# Shaping a minibinder against S-ribosylhomocysteine lyase

The target is S-ribosylhomocysteine lyase from a Candidatus Bathyarchaeota archaeon. Its site is largely helical, mixing charged side chains with nonpolar ones.

Target sequence: MQLESFSLDHTKIKAPYVRLSKRVAVPGSSYEISTFDFRLRTPNTELLTPKVTHSLEHLFAVALRAEFEEHQRDLQVLDVSPMGCRTGYYLTVLNPAGALPLSRATEAVRAMLPEALEIRELPGARLEMCGAYREHDFEQAREEIVRLTREEIVSLEKPPLLG

Starting binder, 79 residues: QSYAEAKTPEGRQRFARRIFRQADELIRELQGGLPYDPAVKARVENLYAAFREMMRVDPANRDEYLEVYLRLVEVVDAQ

Backbone model:
Amino acid sequence: MQLESFSLDHTKIKAPYVRLSKRVAVPGSSYEISTFDFRLRTPNTELLTPKVTHSLEHLFAVALRAEFEEHQRDLQVLDVSPMGCRTGYYLTVLNPAGALPLSRATEAVRAMLPEALEIRELPGARLEMCGAYREHDFEQAREEIVRLTREEIVSLEKPPLLG
Amino acid sequence: QSYAEAKTPEGRQRFARRIFRQADELIRELQGGLPYDPAVKARVENLYAAFREMMRVDPANRDEYLEVYLRLVEVVDAQ
């Protein structure tokens, strides 16, 4: 079985976007796990630096959870994971089946970006809270968020696939 | 009330003008040395919430709302 990310044609997409990567039903439950690909940089172009990537992970982890707590309390953000290629993040959410269509996930991403700019100190950037607490660039991470707020973040309903 | 409660374009426009006026006033006060105490912090947070709501419910004017919002964020960051 080929990994989902390997079937996406990275040469035919342009960032920024949100797309649905995967949904998995939770056995015996009316809940499902949804993974979204939030892409910040067009693949194979200018990548995020490791420090900016780490700082954005902390900012998005806080801001996306705050967004759900304010507006959709039956949704739980399970993880915000940077992609190894440093062009985006996987957003993993536990949600009632059918409750989080791609369009709503994209709206949540759009809404959390201004909220992240309201954070004046990088959350969790202390020795006891972070495995690499010096590996951050808060100012450049904020500049990336400003750029993203000025762009149209596409809800990529029909991603181009290889093959 | 809130921007989403204004049912007519005219009501939404009046609400937005009030929010812009309040933001401009607060920006001038902060640049003039107003201390960033808890009451001022509450005013900032209320304006942040209003701008976020306007951007969500009225995306046709989002760029205008965003520019004032980003100016407010910048001024607050300098505090």

All structures and binding outcomes here are computed predictions, not laboratory measurements. Each design makes substitutions in the template, the best binder so far.

## Around target Glu118 and Thr149

Would Ala6Ile + Tyr48Phe + Arg62Tyr bind more weakly than the template, or more strongly? Far more weakly, most likely. In the template, binder Tyr48 rests against target Glu118, binder Arg62 hydrogen-bonds to the target backbone at Thr149, and binder Ala6 lies in a loop without lasting contact. The design has no reliable placement, and the substitutions' effects cannot be separated.

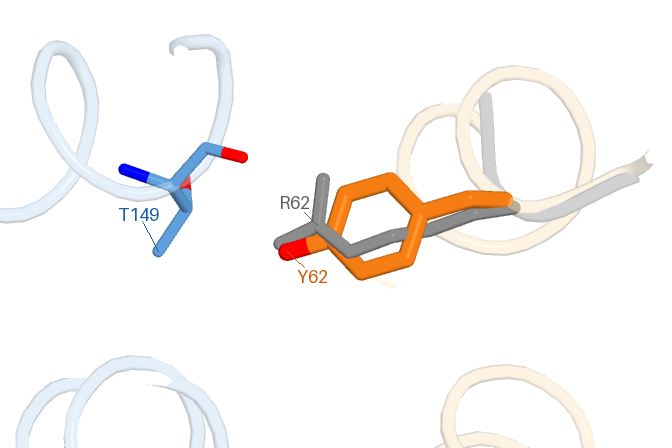
Arg62Tyr overlaid on the template's pose near target Thr149, with the old side chain gray, the new orange and target residues blue. Only one of the repeated predictions is pictured each time, with dashes for its possible hydrogen bonds; the description keeps to bonds found in a majority of the models.

Would you expect Tyr48His to destabilise the complex? Yes, it is likely greatly destabilised. No convincing pose remains, suggesting that the smaller, more polar histidine cannot replace tyrosine on binder helix 2 against target Glu118.

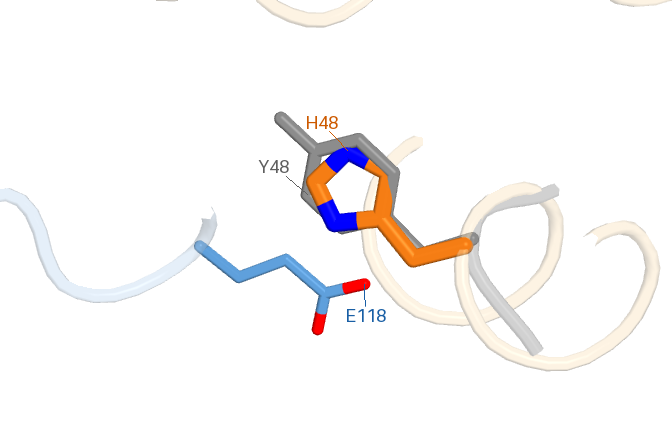
Tyr48His overlaid on the template's pose near target Glu118.

Is the effect of Leu66Asn + Leu70Glu on affinity positive, negative, or null? Strongly negative, by prediction. On binder helix 3, Leu66 meets target Thr149, while Leu70 grazes target Leu117, Val146, Thr149 and Arg150. Docking becomes uncertain, perhaps because polar replacements spoil this nonpolar packing.

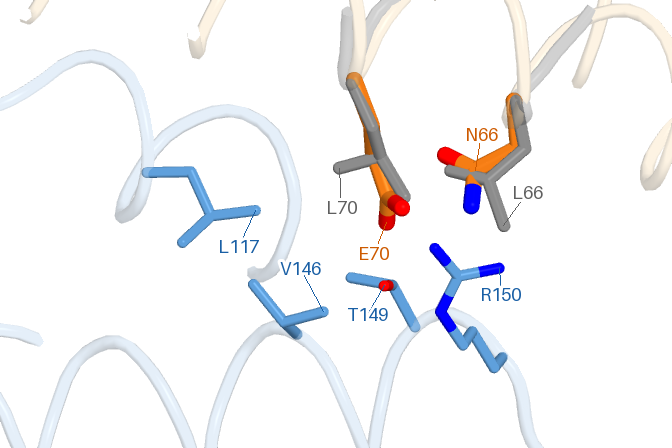
Leu66Asn + Leu70Glu overlaid near target Leu117, Val146, Thr149 and Arg150.

Should I expect Tyr48His + Asp77Glu to boost binding? No, expect a steep decline. Binder Asp77 forms a salt bridge with target Arg142, and glutamate preserves its charge. The histidine, already damaging alone, could explain why no dependable pose emerges.

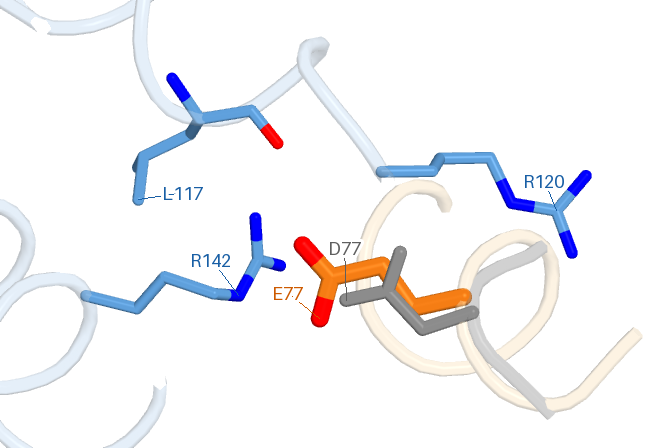
Asp77Glu overlaid near target Leu117, Arg120 and Arg142.

Would Tyr48Phe + Arg62Tyr make binding weaker or stronger? Much weaker, most likely. Even with binder Ala6 retained, the design finds no clear pose. Losing the hydroxyl near target Glu118 may matter, but this pair cannot distinguish that from replacing the arginine near target Thr149.

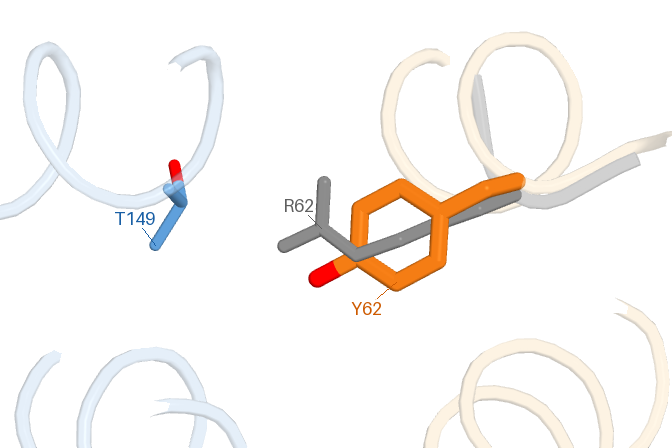
Arg62Tyr overlaid near target Thr149.

Would you expect Tyr48Ser + Leu66Ala to destabilise the complex? Yes, severe destabilisation is predicted. Both side chains shrink, presumably removing surface that covers target Glu118 and Thr149, and the binder cannot be placed reliably.

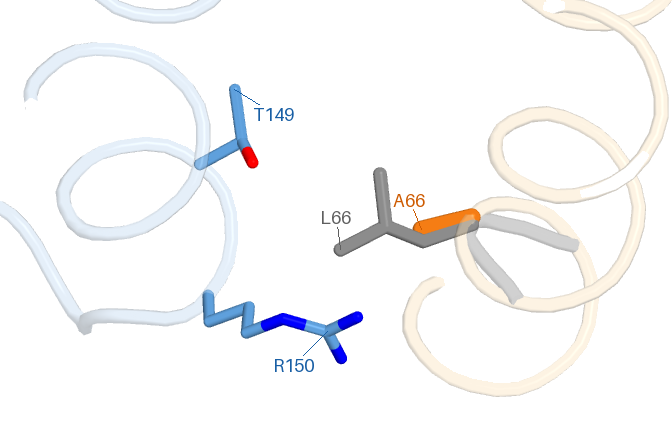
Leu66Ala overlaid near target Thr149 and Arg150.

## Around target Pro114 and Leu117

Is the effect of Val73Ala on affinity positive, negative, or null? The prediction is sharply negative. Binder Val73 only brushes target Leu117 and Arg142, yet trimming it leaves no trustworthy pose. These light contacts do not explain so large a loss.

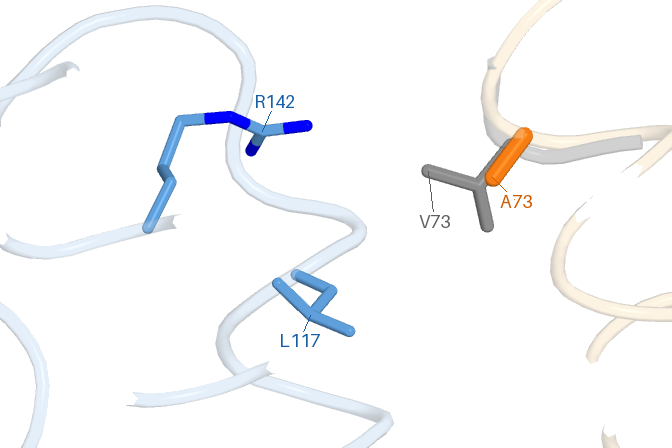
Val73Ala overlaid near target Leu117 and Arg142.

Should I expect Tyr69Phe + Leu70Ile to boost binding? No, expect little change. Phenylalanine loses tyrosine's hydrogen bonds to target Glu118 and the Pro114 backbone, but still lies against both residues and adds target Leu117. Binder Ile70 stays peripheral, and binder Arg52 gains a salt bridge to target Glu70. Gains may offset losses, and the template stays unchanged.

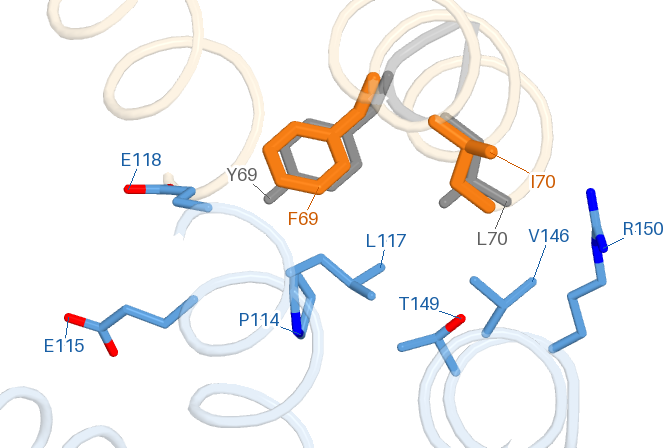
Tyr69Phe + Leu70Ile with target Pro114, Leu117, Glu118 and Thr149.

Would Met55Val + Leu70Tyr bind more weakly or more strongly? Far more weakly, the prediction says. Binder Met55 leans on target Pro114. Valine may fall short of it, or tyrosine may crowd the space near target Leu117 and Val146; without a credible pose, both remain guesses.

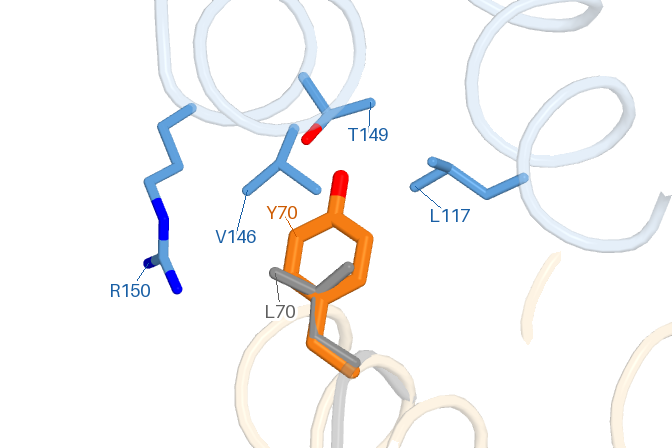
Leu70Tyr overlaid near target Leu117, Val146, Thr149 and Arg150.

Would you expect Arg56Gln + Tyr69Leu to destabilise the complex? Yes, a large loss of stability is expected. The binder gives up an arginine that hydrogen-bonds to target His71 and a ring covering target Pro114 and Glu118, and its placement becomes uncertain. Since phenylalanine is tolerated, the ring may matter, though neither substitution is isolated.

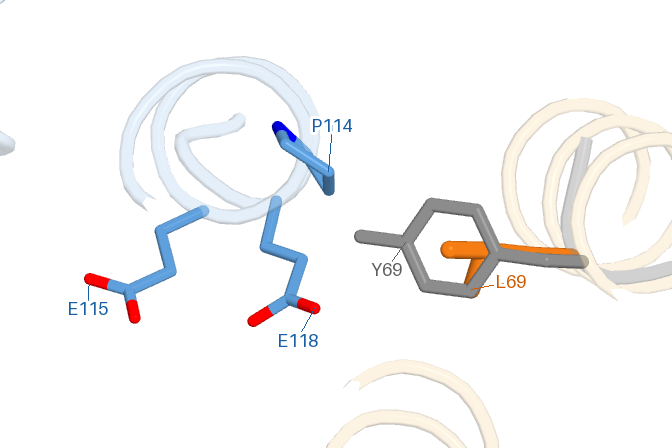
Tyr69Leu overlaid near target Pro114, Glu115 and Glu118.

## The charged flanks

Is the effect of Arg52Lys + Arg56Ser on affinity positive, negative, or null? Negative, as modelled. Lysine keeps the salt bridges to target Glu115 and Glu118, but serine loses the hydrogen bond to target His71, and binder Met55 slips off target Pro114. Preserving those bridges is apparently not enough.

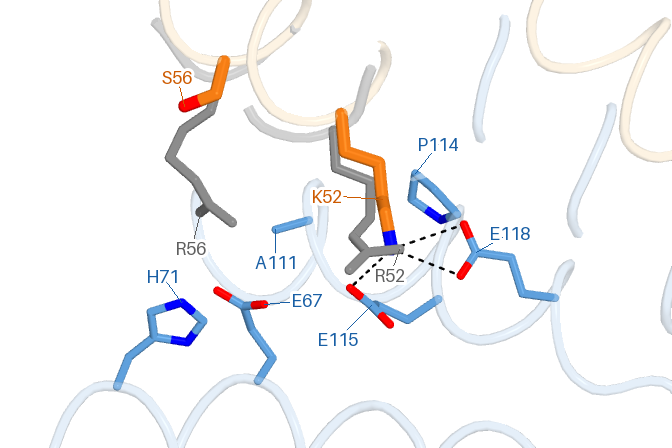
Arg52Lys + Arg56Ser with target His71, Pro114, Glu115 and Glu118.

Should I expect Ala42Gln + Asp77Gln to boost binding? Yes, a boost is predicted. Binder position 42 has no lasting contact before or after. Neutral Gln77 lies against target Arg142 in place of the salt bridge, while binder Val73 settles onto target Leu117 and binder Val76 loses its packing with target Arg120. The longer amide may seat helix 3 better, though neither substitution is tested alone. Both enter the template.

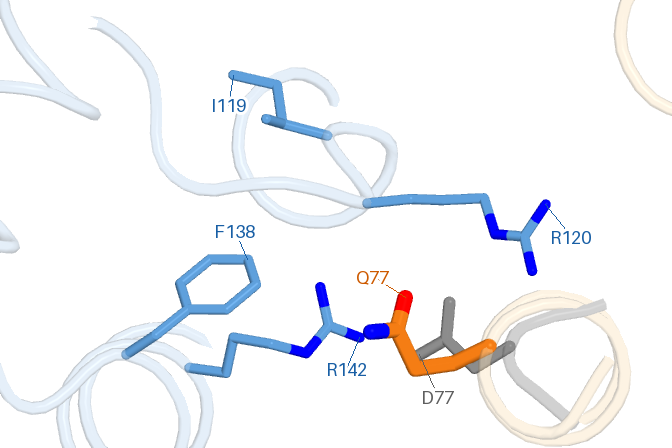
Asp77Gln with target Ile119, Arg120, Phe138 and Arg142.

Would Arg52Ala + Met55Leu + Gln79Tyr make binding weaker or stronger? Expect it to be much weaker. Alanine cannot keep arginine's salt bridge to target Glu118, a plausible reason that no firm pose appears. The other substitutions, near target Pro114 and Arg120 respectively, may contribute.

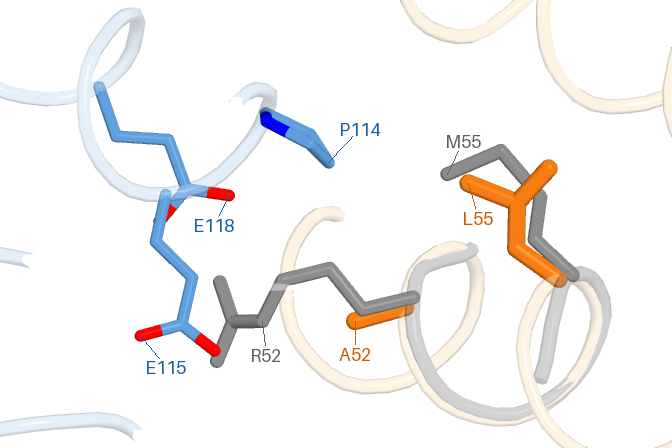
Arg52Ala + Met55Leu overlaid near target Pro114, Glu115 and Glu118.

## Across binder helices 2 and 3

Would you expect Arg62Tyr alone to destabilise the complex? No, it is likely stabilised. Tyrosine keeps the hydrogen bond to the target's Thr149 backbone, and binder Arg52 gains packing against target Pro114, perhaps through a small shift in seating. The substitution joins the template. This casts suspicion on Tyr48Phe in the earlier pairing, although the template has since changed.

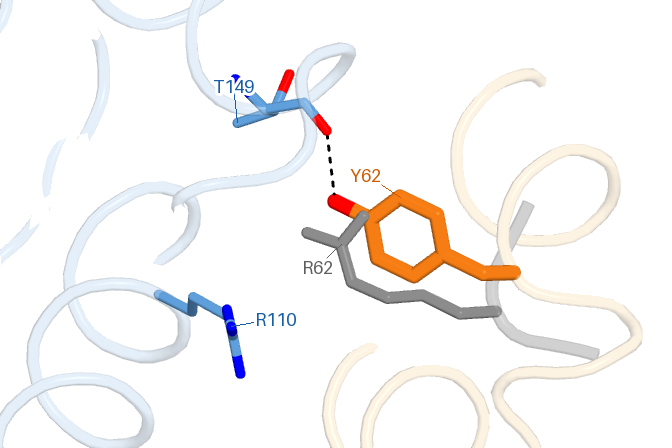
Arg62Tyr with target Arg110 and Thr149.

Is the effect of Met55Ile + Arg56Tyr + Val73Ile on affinity positive, negative, or null? Strongly positive, by prediction. Binder position 55 moves from target Pro114 to Ala111. Binder Arg56 has no stable partner in this template, whereas tyrosine lies against target His71 and Gln72. Binder Ile73, one carbon larger than valine, keeps target Leu117 and also reaches Pro114 and Glu118.

Elsewhere, binder Arg52 bridges to target Glu70, binder Pro59 meets target Glu107, and binder Tyr62 moves its hydrogen bond from the target backbone at Thr149 to Arg110. Binder Arg52 and Leu66 lose packing with target Pro114 and Arg150, respectively. Broader coverage may explain the gain, but no single substitution can claim it. All three are carried forward.

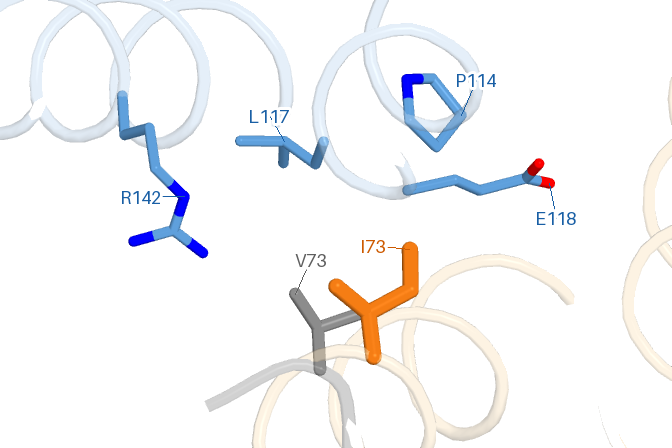
Val73Ile with target Pro114, Leu117, Glu118 and Arg142.

Should I expect Arg52Ser to boost binding? No, expect a large decline. The template's arginine forms salt bridges with target Glu70, Glu115 and Glu118. Serine has neither its charge nor its reach, which probably explains the lack of a reliable pose.

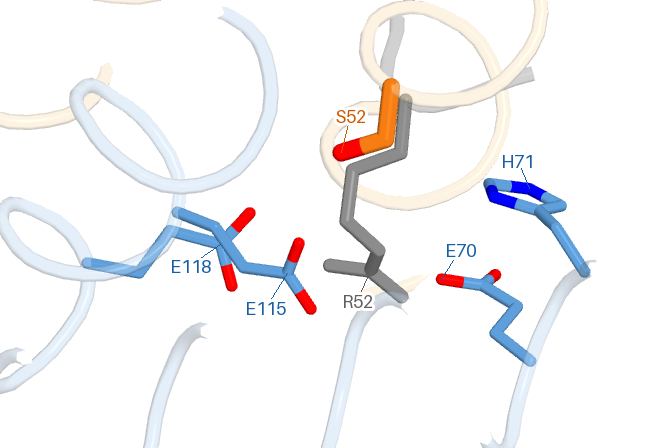
Arg52Ser overlaid near target Glu70, His71, Glu115 and Glu118.

## The whole interface

The best design carries Ala42Gln + Met55Ile + Arg56Tyr + Arg62Tyr + Val73Ile + Asp77Gln and is predicted to bind far better than the start.

Final sequence: QSYAEAKTPEGRQRFARRIFRQADELIRELQGGLPYDPAVKQRVENLYAAFREMIYVDPANYDEYLEVYLRLIEVVQAQ

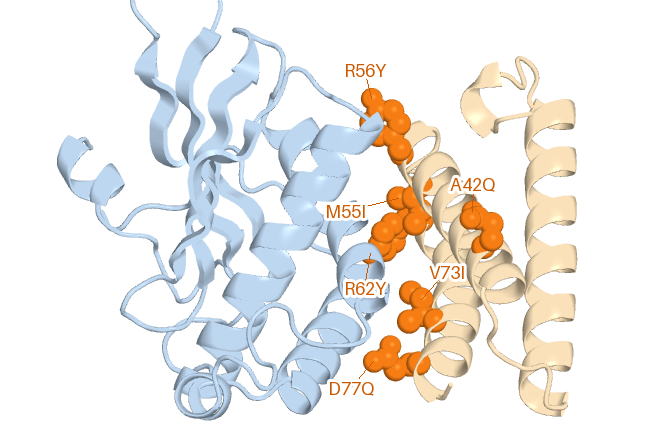
The final complex, with the target pale blue, the binder pale orange and substituted side chains as orange spheres.

The predictions favor a long, positive side chain at binder position 52, facing the target's glutamates, and tyrosine at 48 against target Glu118. Over target Pro114 and its neighbours, they favor nonpolar bulk from binder Leu66, Ile73 and an aromatic ring at 69, whose hydroxyl appears dispensable.

Around this centre, binder Tyr62 meets target Arg110. Binder Ile55 covers target Ala111, binder Tyr56 covers target His71 and Gln72, and binder Gln77 lies against target Arg142 while hydrogen-bonding to the target's Arg120 backbone. These three, like Ile73, are supported only in combination.

The clearest things to avoid in the binder are histidine at 48, serine at 52 and alanine at 73. Combined substitutions also caution against phenylalanine at 48, polar replacements for the leucines at 66 and 70, and losing the ring at 69.